The site to be covered on this Vibrio sex pilus assembly and synthesis protein is chemically mixed. Nonpolar side chains such as leucine and phenylalanine lie among acidic groups and loops with exposed backbone, so a binder must bury the former without stranding the latter. The starting binder has two helices and 64 residues. All structures and outcomes here are computational predictions, not experimental measurements.

Target sequence: MKKTLLISGFLISSLGLAAPSYAVNEKDCAIWLCLPQGFPSGCGDAKSAFKDRLKKFKPPLPDFGQCIVKDAPIQGATMTSRETPAARMQDGSFIDGQKCVRYVDSGGQDHQLIWEPKGCVSTWYFTETFMDGQKYGNKYYYQR

Starting binder: QSRAERIRRRLRKVRRDFRMFQRAYEIIAKKLEKSSKEEREKFEKLYEKTTANMESEIEKIEKQ

Computed backbone of the complex, before any changes:
């Protein structure tokens, strides 16, 4: 009893007292509620958490399993997401599934930059969410 | 194609999104019960506002 407590107290190790690798951040988990709706009014904290994840080079959404109760009935929904590049065009539209890439002609420094697809100005991304494999909500476009 | 088809498709989508939002909230809210009272109240308000907005959108579409 006392020696067991001493071992726990003195040998503090990553074994038994580690912060859970599943640390819950409510604002991160709220992204699952807010992003598919385009971060409407009331989603300000979730949108800030989303932007912070992008700034830190994290996935746009946390692992959904970390946002549900362990040992909950399996009857709950399973949510997944997909991040896809999109080329932002000069007219403000997107071409989904493509990056906006720059080519330099091999003829030297006087050759103009060529962007593909033609007319693109930057690479954006969008996230889609799925519930039990079915598309849910809307695409949400952003820059990283 | 037709206006009526676009309206019906939009209505199906919004109703599906509503049900899926409710399911997602139920699953995630269980985890959030372990947070502070203040944080739980924020998520409850998020749910109320979001569902009210979706119900309003459904009503607007149905009145087309």
């Amino acid at each position: 009893m006392k020696k067991t407590l001493l071992i726990s107290g003195f040998l503090i190790s990553s074994l038994g007292l580690a912060a859970p690798s599943y640390a819950v951040n409510e604002k991160d988990c709220a992204i699952w509620l807010c992003l598919p709706q385009g971060f409407p009014s009331g989603c300000g904290d979730a949108k800030s958490a989303f932007k912070d994840r992008l700034k830190k080079f994290k996935p746009p959404l946390p692992d959904f399993g970390q946002c549900i109760v362990k040992d909950a009935p399996i009857q709950g929904a399973t949510m997944t997401s997909r991040e896809t590049p999109a080329a932002r065009m000069q007219d403000g539209s997107f071409i989904d599934g493509q990056k906006c890439v720059r080519y330099v002609d091999s003829g030297g420094q006087d050759h103009q930059l060529i962007w593909e697809p033609k007319g693109c100005v930057s690479t954006w991304y969008f996230t889609e969410t799925f519930m039990d494999g079915q598309k849910y909500g809307n695409k949400y476009y952003y820059q990283r | 194609q037709s206006r009526a088809e676009r309206i019906r498709r939009r209505l199906r989508k919004v109703r599906r999104d509503f049900r899926m939002f409710q399911r997602a909230y139920e699953i995630i809210a269980k985890k959030l019960e372990k947070s502070s009272k203040e944080e739980r109240e924020k998520f409850e308000k998020l749910y109320e506002k979001t569902t009210a907005n979706m119900e309003s959108e459904i009503e607007k579409i149905e009145k087309q």

## Step 1: position 25

Leucine is placed at the binder's Tyr25, which rests against target Leu33. The variant is far inferior by the score and is discarded. The model cannot place it reliably, suggesting that the aromatic ring supports the interface or the fold in a way leucine cannot.

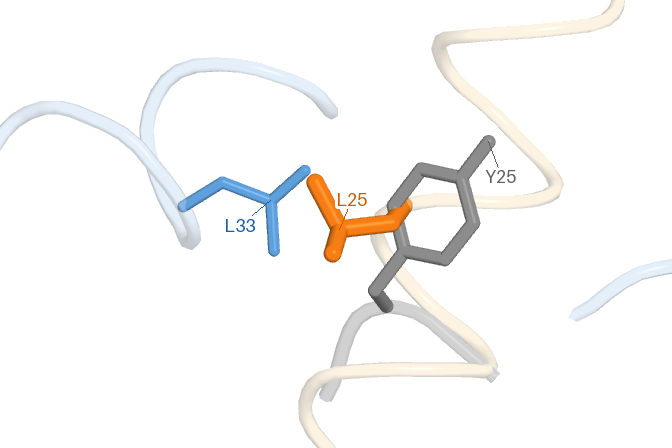
Leucine in place of Tyr25 near target Leu33, with the old side chain gray, the new one orange and target residues blue. Throughout, dashed lines are the polar contacts of just the one model drawn; the description keeps to bonds found in a majority of the models.

## Step 2: position 39

Alanine replaces Glu39, a second-helix residue with no stable target contact. The substitution is predicted to be beneficial and enters the working design. Ala39 grazes target Glu26, and binder Phe43 gains contact with target Leu33. Removing a carboxylate near Glu26 probably relieves charge repulsion.

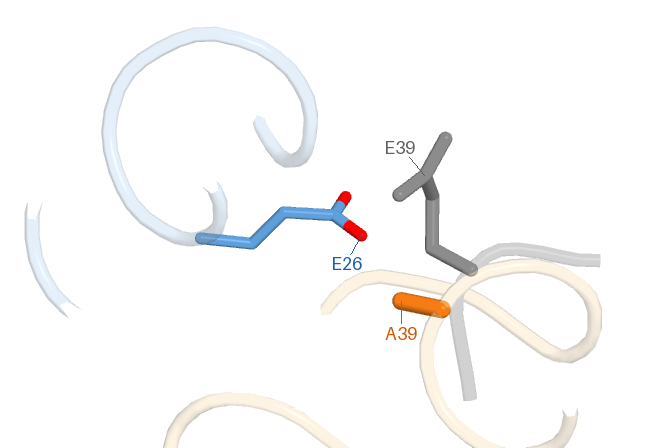
Alanine in place of Glu39, with target Glu26.

## Step 3: positions 24 and 27

Leucines replace Ala24, which only skims target Leu33, Met79 and Met131, and Ile27, which lies against target Phe64, Ile68, Gly76 and Ala77. The pair outperforms the working design in silico and is kept. Leu24 reaches target Leu33, Phe64, Met79 and Tyr136, while Leu27 retains only Ala77. Filling nonpolar space at 24 is the likely gain, although neither change is tested alone.

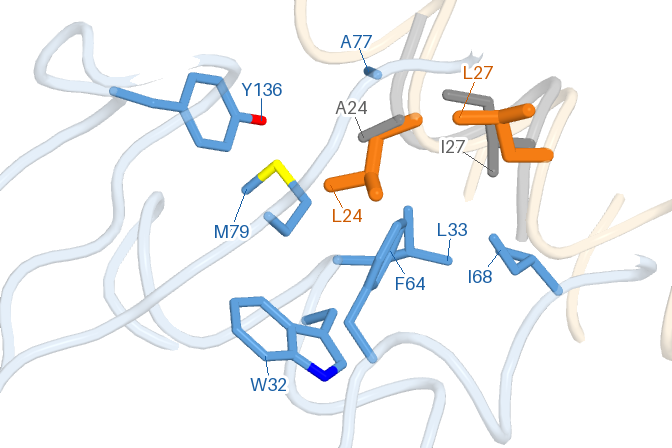
Leucines in place of Ala24 and Ile27, with target Leu33, Phe64, Ala77, Met79 and Tyr136.

## Step 4: positions 13 and 17

Tyrosine replaces Lys13, and serine replaces Asp17. Both original residues hydrogen-bond to the target's Gly137 backbone; Lys13 also bonds to Asn138, and Asp17 leans on Tyr136. The changes are expected to hurt and are dropped. The new side chains hardly reach the loop, and the lost hydrogen bonds plausibly account for the decline.

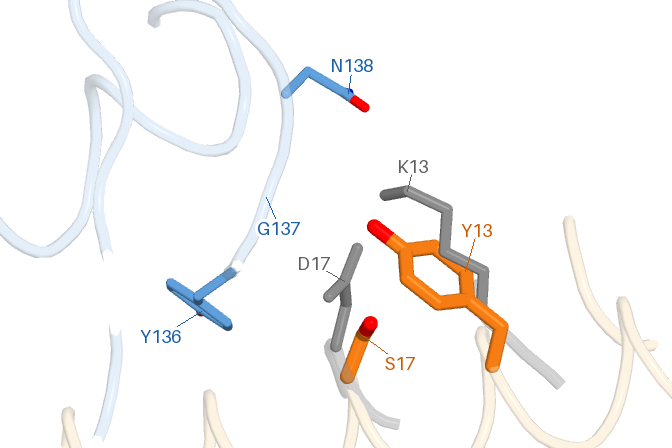
Tyrosine and serine in place of Lys13 and Asp17, with target Tyr136, Gly137 and Asn138.

## Step 5: positions 17 and 24

Glutamate replaces the loop-binding Asp17, and isoleucine replaces Leu24 in the nonpolar patch. This variant underperforms in silico and is set aside. Glu17 keeps target Tyr136, but the hydrogen bonds from both 17 and 13 disappear; Ile24 trades target Phe64 for Met131. Either the longer acid or the altered branching could spoil the fit.

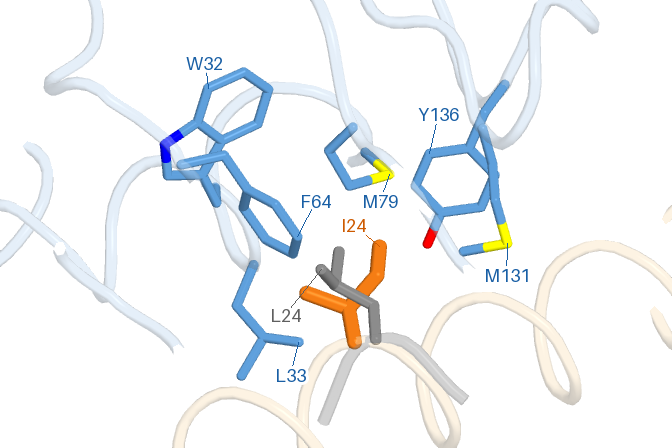
Isoleucine in place of Leu24, with target Leu33, Phe64, Met79, Met131 and Tyr136.

## Step 6: positions 35 and 43

Glutamine replaces Ser35, which has no lasting target contact, and leucine replaces Phe43, which covers target Glu26, Ala30 and Leu33. The result is superior by the score and becomes the working design. Gln35 meets target Ala23 and Val24 and hydrogen-bonds to the Val24 backbone, while Leu43 keeps Ala30 and Leu33. Longer polar reach, a more compact hydrophobe, or both may contribute.

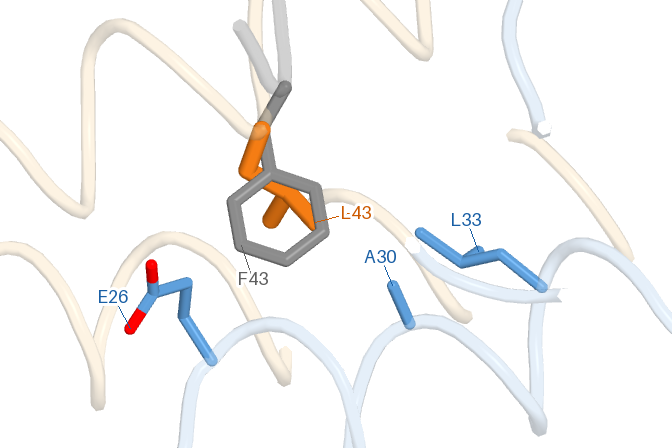
Leucine in place of Phe43, with target Glu26, Ala30 and Leu33.

## Step 7: position 43

Glutamine is tried in place of Leu43, the partner of target Ala30 and Leu33. It is predicted to be strongly deleterious, so leucine stays. Gln43 makes only glancing contacts, probably because an amide is poorly suited to burial against these nonpolar side chains.

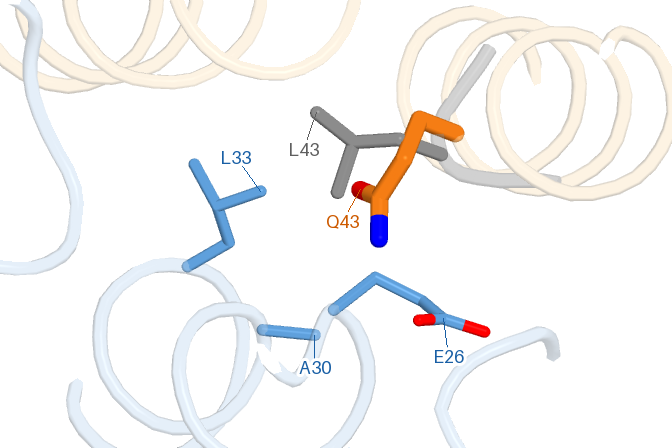
Glutamine in place of Leu43, with target Glu26, Ala30 and Leu33.

## Step 8: positions 53 and 54

Histidine replaces Asn53, which hydrogen-bonds to the target's Ser41 backbone, and phenylalanine replaces Met54, which sits on target Gln37. Together they are expected to help, and both are carried forward. His53 gives up the hydrogen bond and lies against target Pro40, while Phe54 stays on Gln37. Flat rings may cover this edge better, though their separate contributions are unknown.

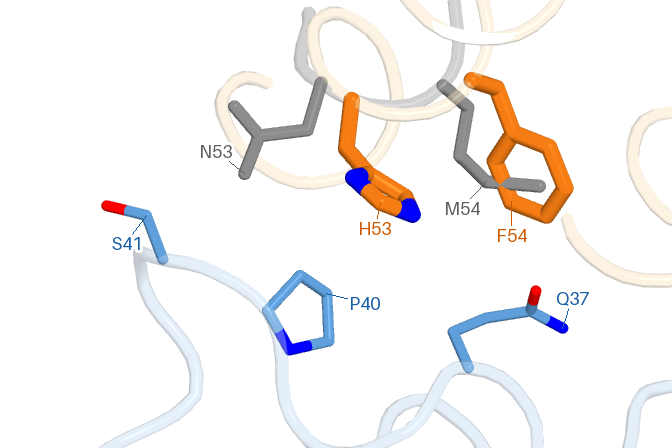
Histidine and phenylalanine in place of Asn53 and Met54, with target Gln37, Pro40 and Ser41.

## Step 9: positions 13 and 53

Methionine replaces Lys13, bonded to target Gly137 and Asn138, and tyrosine replaces His53 on target Pro40. The predicted effect is neutral, and neither is adopted. Met13 loses touch with the target, while Tyr53 adds Gln37. Unless the effects cancel, Lys13 is dispensable, which would point to Ser17 or the bulk of Tyr13 in step 4.

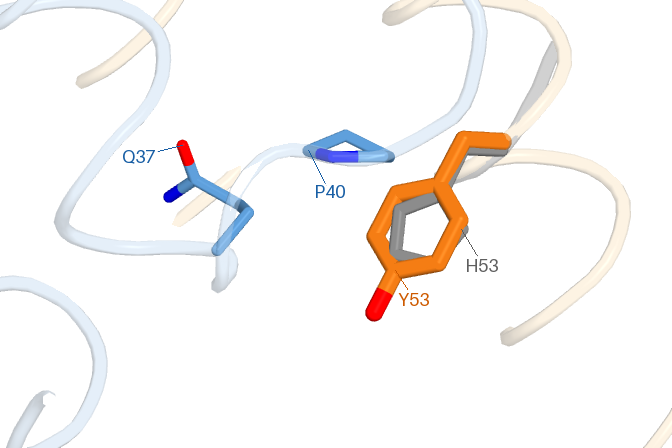
Tyrosine in place of His53, with target Gln37 and Pro40.

## Step 10: positions 27 and 30

Isoleucine returns in place of Leu27, now against target Ile74 and Ala77, and valine replaces Lys30 on target Val69. The score is essentially level, so the working design stands. Ile27 contacts target Ile68, Gly76 and Ala77, and Val30 keeps Val69. Either isomer seems to serve at 27, and Val69 apparently needs no charged partner.

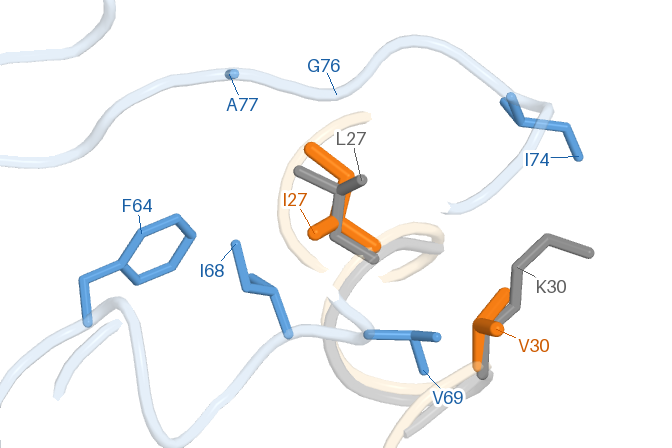
Isoleucine and valine in place of Leu27 and Lys30, with target Ile68, Val69, Ile74, Gly76 and Ala77.

## Step 11: positions 28 and 30

Threonine replaces Ile28, which touches target Leu33, and proline replaces Lys30 beside target Val69. In silico the pair makes little difference and is not retained. Thr28 shifts to target Phe64, and Pro30 still meets Val69. Proline usually disrupts a helix, and the contacts do not explain this tolerance.

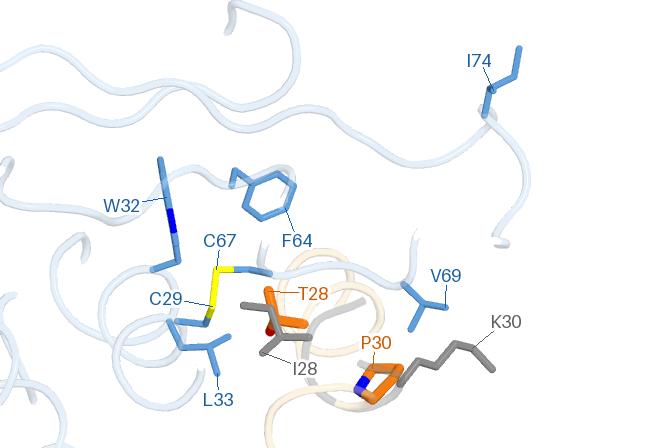
Threonine and proline in place of Ile28 and Lys30, with target Leu33, Phe64 and Val69.

## Step 12: positions 35 and 49

Arginine replaces Gln35, bonded to the target's Val24 backbone, and leucine replaces Lys49, which lies along target Ser41 and Gly42. The changes are predicted to be neutral and are left out. Arg35 merely brushes target Tyr22 and Asn25, while Leu49 preserves the lysine's contacts. The glutamine's hydrogen bond therefore appears nonessential.

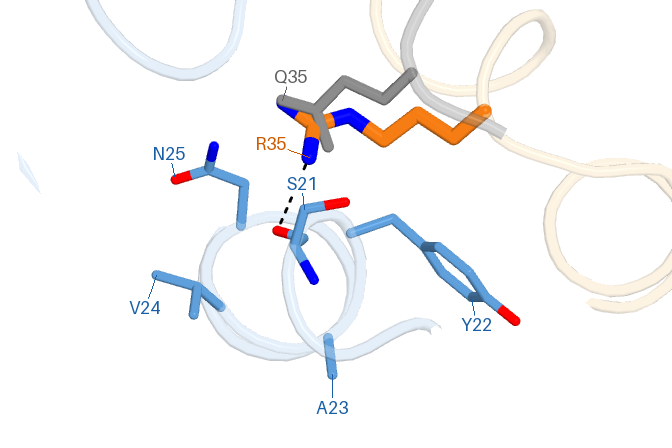
Arginine in place of Gln35, with target residues Ser21 through Asn25.

## Step 13: positions 16 and 31

Histidine replaces Arg16, which contacts target Gln134 and bonds to the Lys135 backbone. Arginine replaces Lys31, which spans target Val24, Cys67, Ile68 and Val69. The variant scores on a par with the working design, which is unchanged. His16 disengages, while Arg31 exchanges Val69 for a hydrogen bond to the target's Tyr22 backbone. Either long basic residue seems adequate at 31.

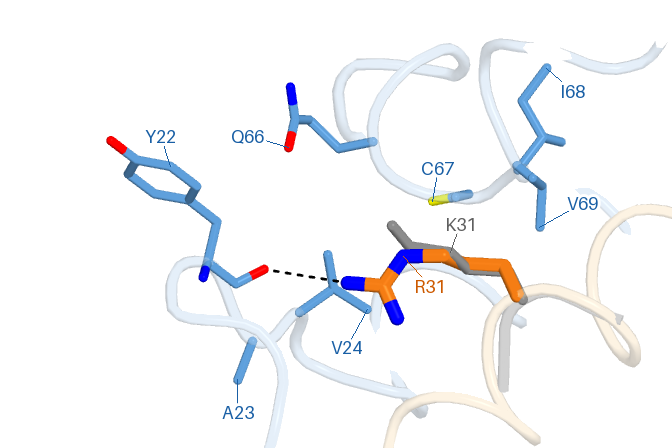
Arginine in place of Lys31, with target Tyr22, Val24, Cys67, Ile68 and Val69.

## Step 14: positions 27 and 28

Valine replaces Leu27, against target Ile74 and Ala77, and lysine replaces Ile28, against target Leu33. The variant underperforms severely in silico and is rejected. No dependable complex emerges. Since threonine is tolerated at 28, a long charged chain near Leu33 is the likelier cause, but the shorter Val27 may contribute.

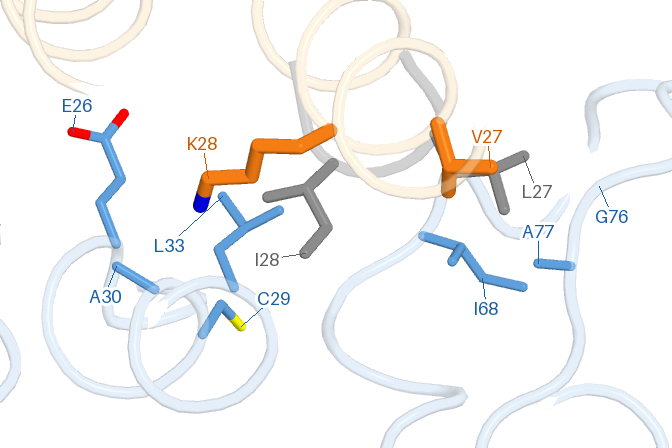
Valine and lysine in place of Leu27 and Ile28, with target Leu33, Ile68, Gly76 and Ala77.

## Step 15: position 16

Lysine takes the place of Arg16 beside target Gln134 and Lys135. The substitution is expected neither to help nor to hurt, and arginine remains. Lys16 scarcely touches either residue, implying that the arginine's contacts add little.

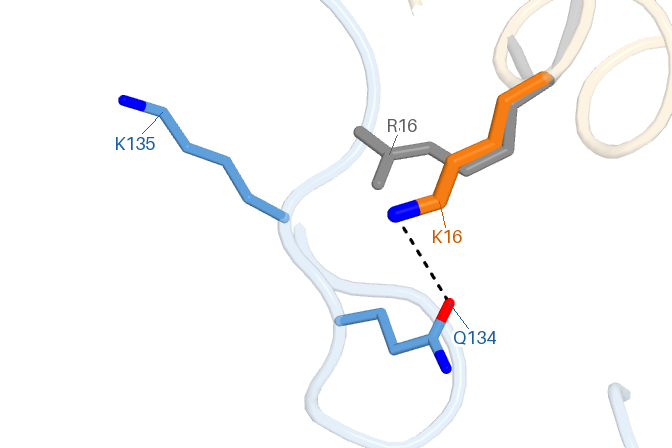
Lysine in place of Arg16, with target Gln134 and Lys135.

## Step 16: positions 35 and 43

Arginine again replaces Gln35 at target Ala23 and Val24, now with glutamate in place of Leu43 on target Leu33. The combination is markedly inferior by the score and is abandoned. Its binding mode is unresolved. Arg35 is tolerated in step 12, so suspicion falls on Glu43, which would put a charge beside Leu33 and near the target's acidic Glu26.

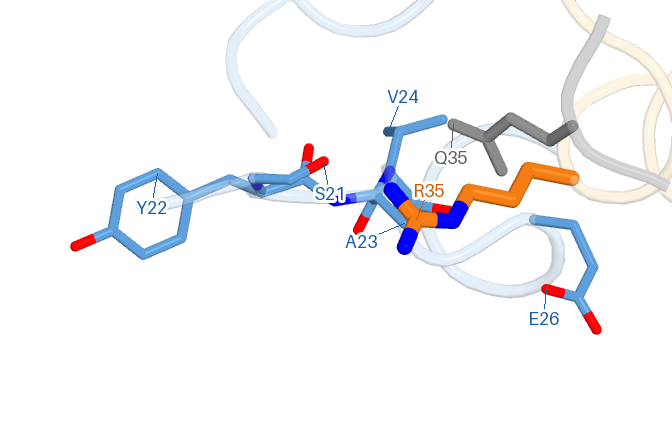
Arginine in place of Gln35, laid onto the earlier design's pose, with target Ala23, Val24 and Glu26.

## Step 17: positions 34 and 46

Arginine replaces Lys34, which touches target Val69, and phenylalanine replaces Leu46, seated on target Leu33, Cys34 and Cys43. The pair is predicted to be highly deleterious and is not kept. Arg34 nearly loses Val69. Phe46 adds target Pro40, but binder Phe21 and Lys31 lose target Leu33 and Val24, respectively. The larger ring may displace the binder, although its effect is not isolated.

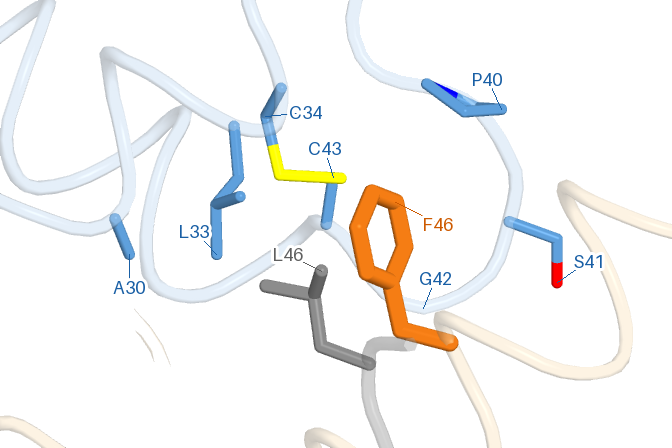
Phenylalanine in place of Leu46, with target Leu33, Cys34, Pro40 and Cys43.

## Step 18: position 16

Isoleucine is introduced in place of Arg16, the contact for target Gln134 and Lys135. The score barely moves, and the working design is retained. Ile16 makes no persistent target contact, consistent with the tolerance of histidine and lysine here.

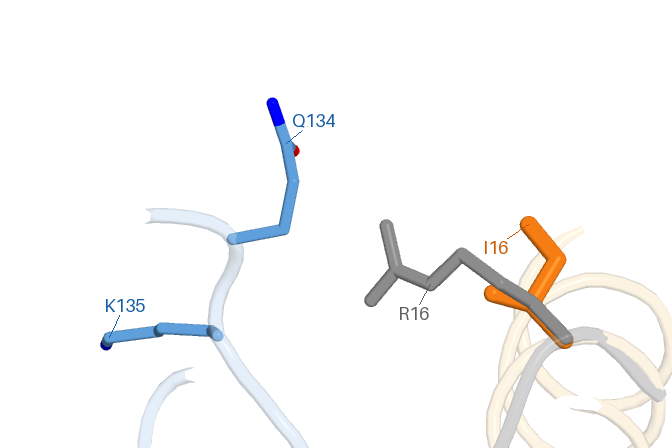
Isoleucine in place of Arg16, with target Gln134 and Lys135.

## The resulting design

The best design overall is that of step 8, carrying Leu24, Leu27, Gln35, Ala39, Leu43, His53 and Phe54. It is far superior to the start by the score, and its interface is predicted with confidence.

Final binder: QSRAERIRRRLRKVRRDFRMFQRLYELIAKKLEKQSKEAREKLEKLYEKTTAHFESEIEKIEKQ

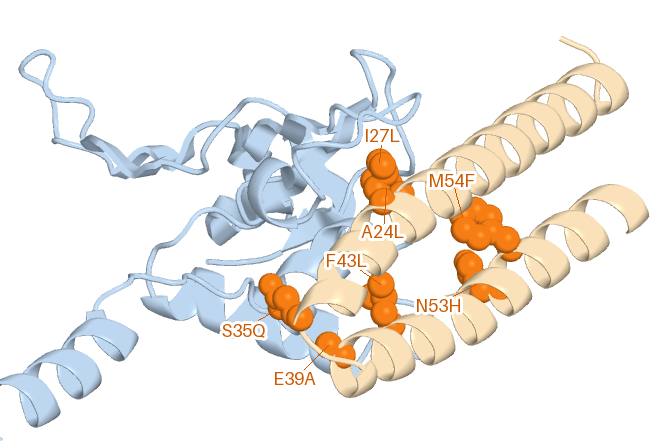
The whole final complex, with the target pale blue, the binder pale orange and side chains that differ from the start as orange spheres.

The predictions favor a nonpolar enclosure of target Leu33, formed by binder Phe21, Leu24, Tyr25, Ile28, Leu43 and Leu46. Within it, they prefer tyrosine to leucine at 25, a leucine at 24 that also reaches target Phe64 and Met79, and a hydrophobe at 43. Around it, they favor aspartate at 17 for the target's Gly137 backbone, a small uncharged residue at 39 near target Glu26, and rings at 53 and 54 over target Pro40 and Gln37. Position 16 is permissive, as 13, 30, 31, 35 and 49 appear to be in paired changes. The model argues against polar side chains at 43 and, less certainly because other substitutions accompany them, against a charge at 28, extra bulk at 46 and a changed side-chain length at 17.